Antibody Fv design against a Saccharibacteria resolvase HTH domain protein

The most distinctive residue of this site was the phenylalanine at the very end of the target sequence, which reached in between the antibody's heavy and light chains. The target was a resolvase HTH domain-containing protein from unclassified Candidatus Saccharibacteria, and the sequence used may be just one domain of it. Nothing was measured: every structure was predicted, and every verdict on binding was inferred from those predictions.

Target: MTIKKAIGRPPKVDMKTIYKLADALQHSSTVSDACRHANISRDTYYRYLNSEPVFKERMETAKANQYRLVSFMTLF

Starting Fv: VH: QVQLVQSGAEVKKPGSSVKVSCKASGGSSSNYLVSWVRQAPGQGLEWMGGIIPSLGKTNYAQKFQGRVTITADESTSTAYMELSSLRSEDTAVYYCARLELRPGGELKAYWGRGTLVTVSS VL: DIQMTQSPSTLSASVGDRVTITCRASEGINDNLAWYQQKPGKAPKLLIYKASTLLSGVPSRFSGSRSGTEFTLTISSLQPDDFATYYCQQYYGSSATFGGGTKVEIK

Numbering runs sequentially along each chain and follows no antibody scheme. That last phenylalanine, target F76, closed a short tail beginning at M73. Around it sat heavy-chain S35, V37, A97, L99, A109 and W111, and light-chain Y36, L46, Q89 and F98. The heavy-chain loops also lay against target helices, around Q26 and H27 and from N65 to F72. A script chose the changes, and each step was compared with the working design, meaning the best so far.

Step 1. Heavy-chain L55->S and G105->V together left the ranking about the same. L55, in CDR-H2, had rested against target Q66, while G105, in CDR-H3, had hydrogen-bonded to target R68 through its backbone. Serine offers less nonpolar surface and valine restricts the backbone, but the variant could not be placed reliably, so the fate of those contacts was unclear. Neither change was kept.

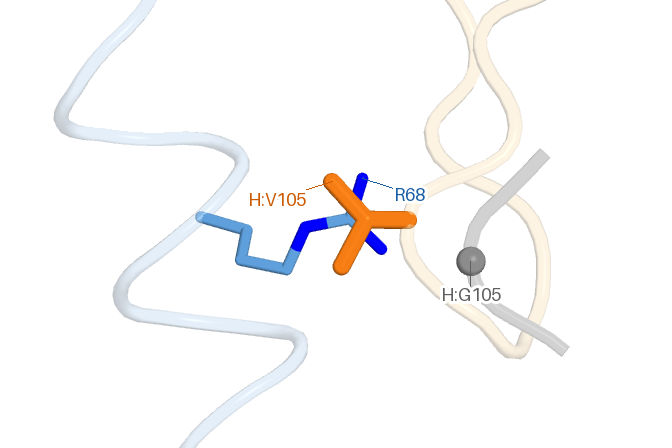
Heavy-chain G105->V near target R68, with the variant laid onto the earlier pose; in the close-ups, old side chains are gray, new ones orange and target residues blue. The close-ups each come from a single predicted structure, whose polar contacts are dashed; the description keeps to bonds found in a majority of the models.

Step 2. Heavy-chain A109->G was predicted to be harmless, though no help. This CDR-H3 alanine had touched target F76 in the cleft between the chains. The variant's binding mode was uncertain, but the level result suggested that one methyl group mattered little among so many neighbors of the ring. Alanine stayed.

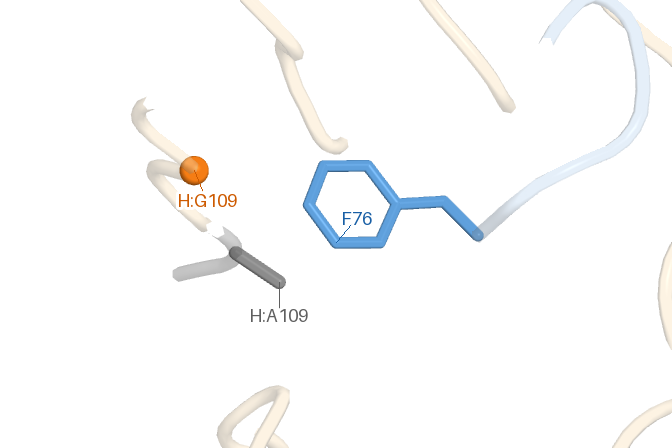
Heavy-chain A109->G beside target F76.

Step 3. With heavy-chain S30->A, predicted binding hardly moved. S30, in CDR-H1, had lain against target H27 and hydrogen-bonded to it through both side chain and backbone. Alanine lacks the hydroxyl, so that group was probably contributing little, although no dependable structure confirmed this. The change was dropped.

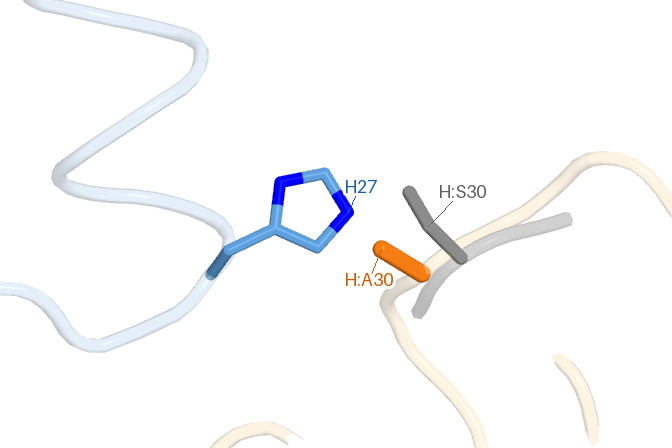
Heavy-chain S30->A near target H27, with the variant superposed on the earlier pose.

Step 4. Light-chain A96->N ranked worse. The CDR-L3 alanine had sat against target T74, where the tail entered the cleft. A larger, polar amide may have crowded the tail or lacked hydrogen-bond partners, though the variant's position was too uncertain to tell. A96 was retained.

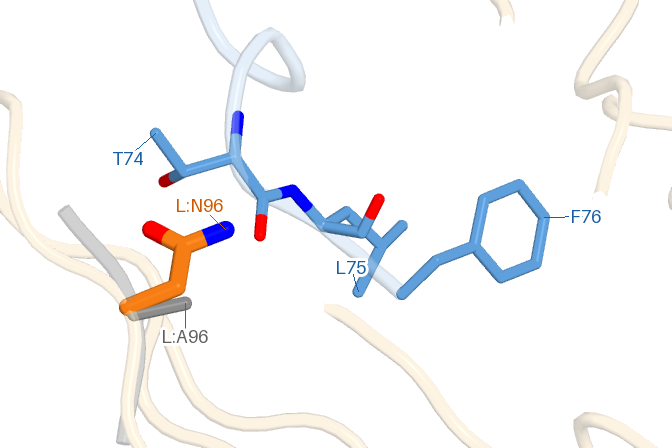
Heavy-chain contacts aside, light-chain A96->N is shown by target T74, L75 and F76, with the variant laid onto the earlier pose.

Step 5. Heavy-chain L33->F brought a predicted loss. The CDR-H1 leucine had nestled against target L69, F72 and F76, a thoroughly hydrophobic patch. Phenylalanine is hydrophobic too, so its bigger, flat ring was the likelier problem, but no trustworthy arrangement emerged to show a clash. Leucine stayed.

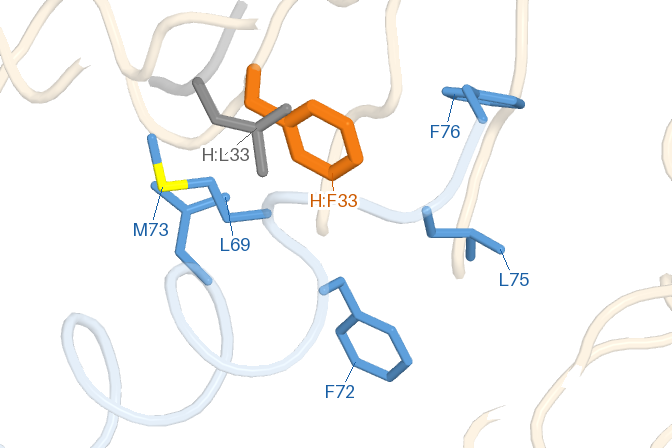
Heavy-chain L33->F among target L69, F72, M73, L75 and F76.

Step 6. Heavy-chain S54->I made no real difference to the ranking. S54, in CDR-H2, had touched target H27 at the edge of the site. The variant's contacts could not be established, and extra hydrophobic bulk apparently earned nothing there. It was not adopted.

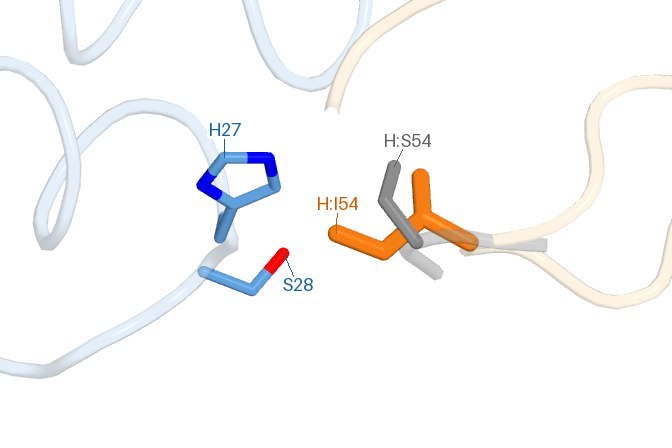
Heavy-chain S54->I near target H27 and S28.

Step 7. Heavy-chain R102->P and L107->I, both in CDR-H3, were predicted to be neutral as a pair. R102 had made no consistent target contact, and proline only grazed target N65. Isoleucine covered target F72 as leucine had, and heavy-chain L99 picked up target L75. The result fitted a conservative swap beside a residue with little direct role. Neither change went forward.

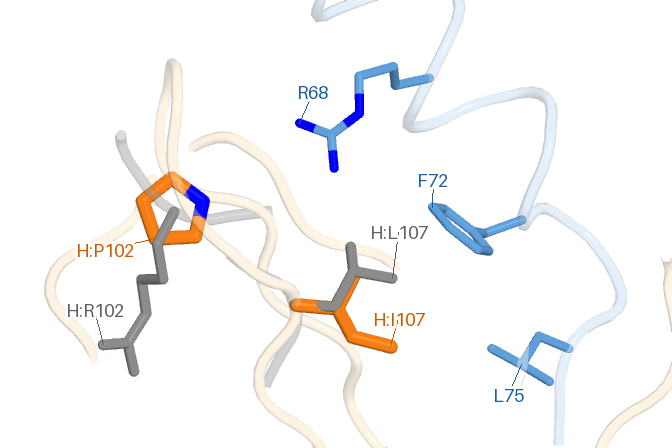
Heavy-chain L107->I and R102->P, with target R68, F72 and L75.

Step 8. Predicted binding was weaker with heavy-chain L55->P and light-chain Y91->D. L55 had contacted target Q66. Y91, in CDR-L3, had pressed against target F72, T74 and L75, with a backbone hydrogen bond to T74. Aspartate would put a charge beside largely nonpolar residues, and proline could distort CDR-H2. With two changes and no reliable model of the complex, neither could be singled out, and both were discarded.

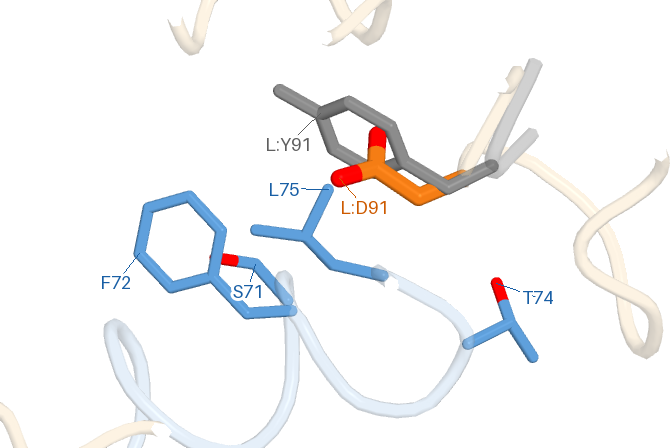
Light-chain Y91->D by target S71, F72, T74 and L75, with the variant superposed on the earlier pose.

Step 9. Light-chain Y91->M, made alone, ranked worse. Methionine is nonpolar, but it cannot reproduce the broad face that tyrosine had presented to target F72, T74 and L75. The variant's placement was doubtful, yet this step and the previous one were both consistent with a preference for the aromatic ring. Y91 stayed.

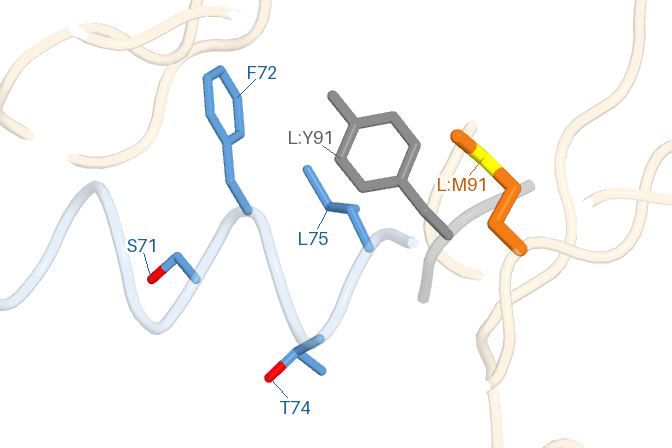
Light-chain Y91->M beside target S71, F72, T74 and L75.

Step 10. Heavy-chain G104->L gave a predicted gain. The glycine, in CDR-H3, had no steady hold on the target, whereas leucine reached target I18 and the side of R58. Neighboring heavy-chain P103 gained contact with target D23 and Q26 and a backbone hydrogen bond to N65, while heavy-chain S54 lost target H27. The new side chain probably helped seat the loop against the helices. This became the working design.

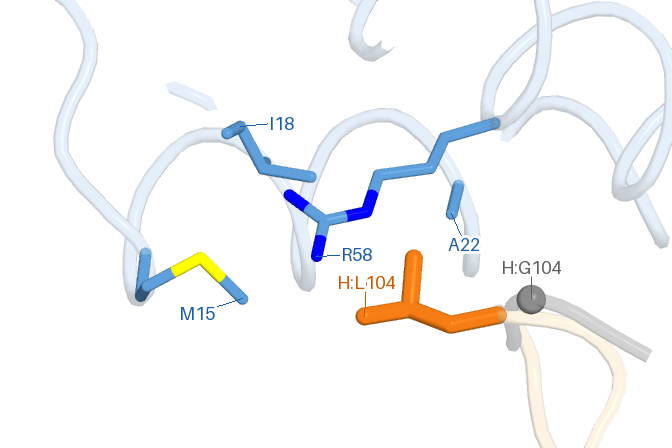
Heavy-chain G104->L near target M15, I18, A22 and R58, with the old binder laid onto the new pose.

Step 11. Predicted affinity fell sharply with heavy-chain L101->R. This CDR-H3 leucine had lain along target N65, R68 and L69. Arginine would bring a long, positively charged side chain next to R68 and onto hydrophobic L69. Repulsion and the cost of burying charge were plausible causes, though the variant had no well-defined binding mode. It was rejected.

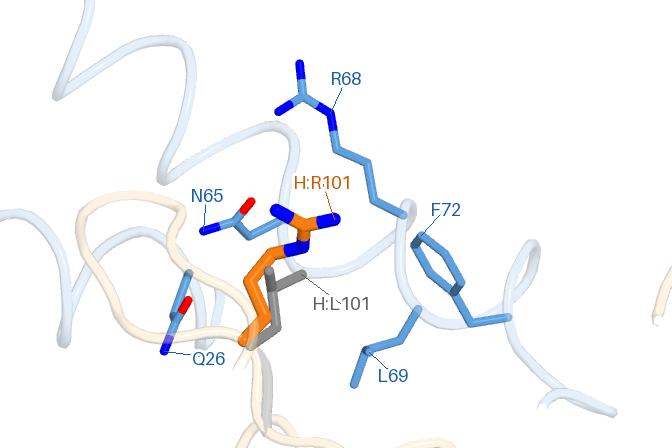
Heavy-chain L101->R among target Q26, N65, R68, L69 and F72.

Step 12. Heavy-chain L33->D and R98->S together ranked far worse. L33 had met target L69, F72 and F76, an unwelcoming setting for a carboxylate. R98 had only brushed target F76, but an arginine at the base of CDR-H3 often supports the loop's shape. Either change could have done the damage, and the complex was too uncertain to separate them. Neither was kept.

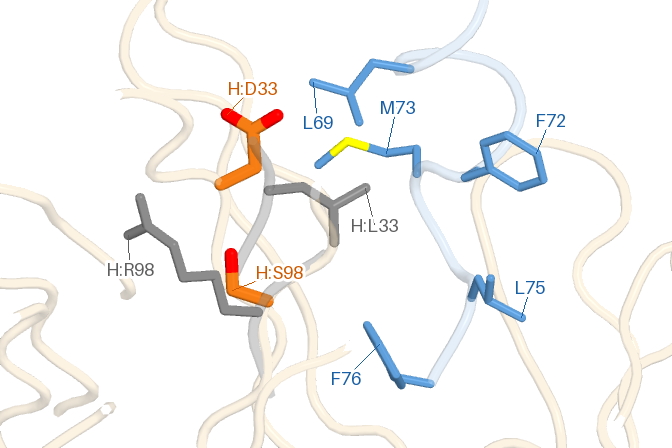
Heavy-chain L33->D and R98->S with target L69, F72, M73, L75 and F76, the variant laid onto the earlier pose.

Step 13. Heavy-chain L101->M with light-chain S94->N was predicted to be helpful. Methionine touched the same target residues as leucine, N65, R68 and L69. In CDR-L3, asparagine skimmed target T74 just as serine had. A flexible, uncharged methionine may have fitted the helix more closely, but the contacts did not explain the gain, and neither change was tested alone. Both joined the working design.

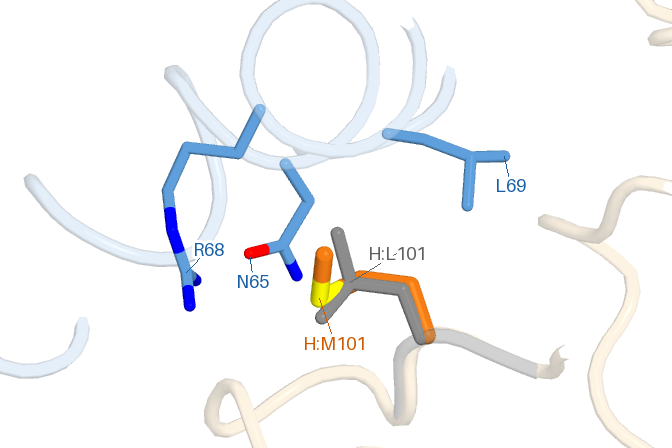
Heavy-chain L101->M against target N65, R68 and L69.

Step 14. Predicted binding became much stronger with heavy-chain N31->L. In CDR-H1, asparagine had touched only target Q26. Leucine kept that contact and added N65, Q66 and L69, bridging two helices. Nearby, heavy-chain L33 shifted from target L69 and F72 to M73, and heavy-chain K57 let go of M73. The gain likely came from leucine filling the space between L69 and the carbon portions of those polar side chains. The change was carried forward.

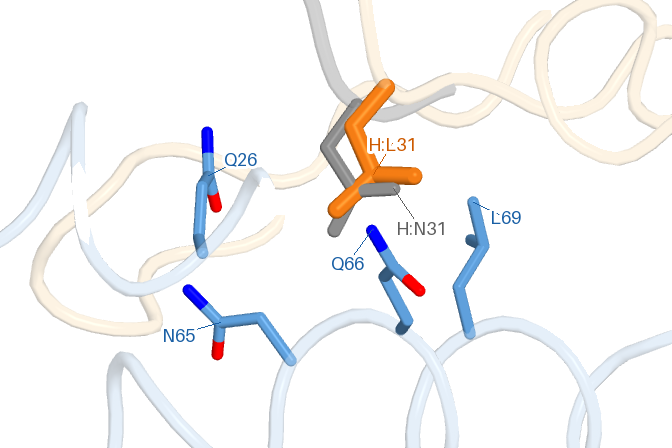
Heavy-chain N31->L among target Q26, N65, Q66 and L69.

Step 15. Heavy-chain P103->M was predicted to be harmful. The CDR-H3 proline had fitted against target Y19, A22, D23 and Q26. Methionine kept Y19, D23 and the backbone hydrogen bond to target N65, but lost A22 and Q26. The compact ring probably matched this helix face better and may also have stiffened the loop. Proline stayed.

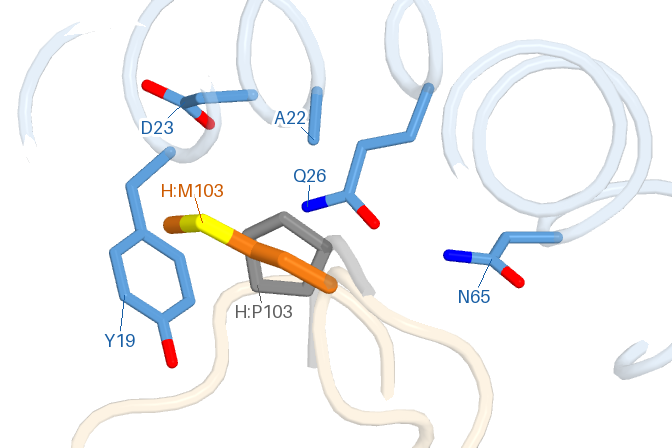
Heavy-chain P103->M with target Y19, A22, D23, Q26 and N65.

Step 16. Heavy-chain M101->Y produced a large predicted loss. Tyrosine still touched target N65, R68 and L69 and even reached F72, but the backbone hydrogen bond from heavy-chain G105 to target R68 disappeared. The bulky ring may have nudged CDR-H3 out of position, so touching more of the target did not mean fitting it better. Methionine was retained.

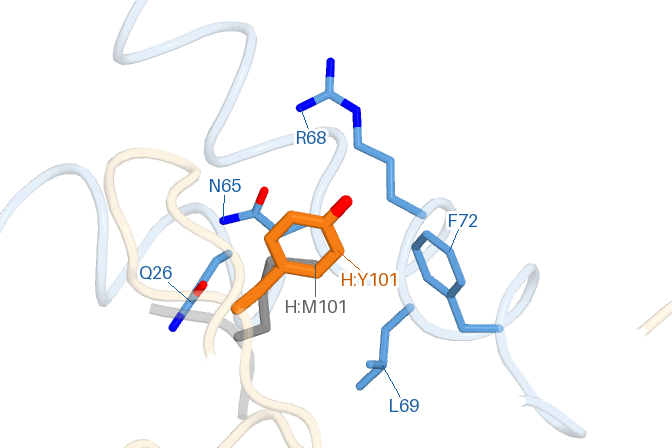
Heavy-chain M101->Y among target Q26, N65, R68, L69 and F72.

The best design overall came from step 14. It carried heavy-chain N31->L, L101->M and G104->L plus light-chain S94->N, ranked far better than the start, and had a confidently predicted interface.

Final Fv: VH: QVQLVQSGAEVKKPGSSVKVSCKASGGSSSLYLVSWVRQAPGQGLEWMGGIIPSLGKTNYAQKFQGRVTITADESTSTAYMELSSLRSEDTAVYYCARLEMRPLGELKAYWGRGTLVTVSS VL: DIQMTQSPSTLSASVGDRVTITCRASEGINDNLAWYQQKPGKAPKLLIYKASTLLSGVPSRFSGSRSGTEFTLTISSLQPDDFATYYCQQYYGNSATFGGGTKVEIK

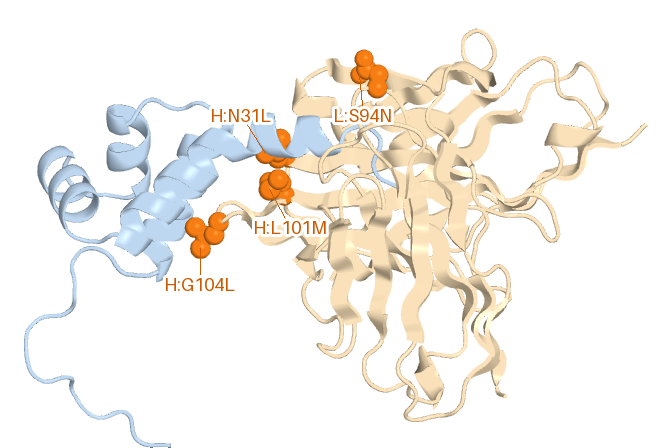
The whole final complex, with the target pale blue, the binder pale orange and side chains that differ from the start as orange spheres.

For this target, the predictions favored a mostly hydrophobic cleft around F76, with heavy-chain S35 and light-chain Y36 and Q89 hydrogen-bonding to the tail's backbone. Those polar anchors were present from the start and never varied. Beside the tail, the preferred residues were an aromatic tyrosine at light-chain 91, a small alanine at light-chain 96 and leucine at heavy-chain 33.

On the helices, the predictions favored medium-sized nonpolar side chains. Heavy-chain L31 spanned target Q26 and the N65 to L69 stretch, and methionine or leucine suited heavy-chain 101, next to target R68. Heavy-chain P103 and L104 covered the helix around target Y19, which was L104's partner in the final model, while CDR-H3 backbone hydrogen bonds held target N65 and R68. Changes at heavy-chain 30, 54 and 109 mattered little. The things to avoid, as modelled, were large rings at heavy-chain 33 or 101, arginine at heavy-chain 101, asparagine at light-chain 96, and replacing heavy-chain P103 or light-chain Y91 with methionine. Aspartate beside the hydrophobic patch at target F72 also looked unfavorable, though it appeared only alongside other changes.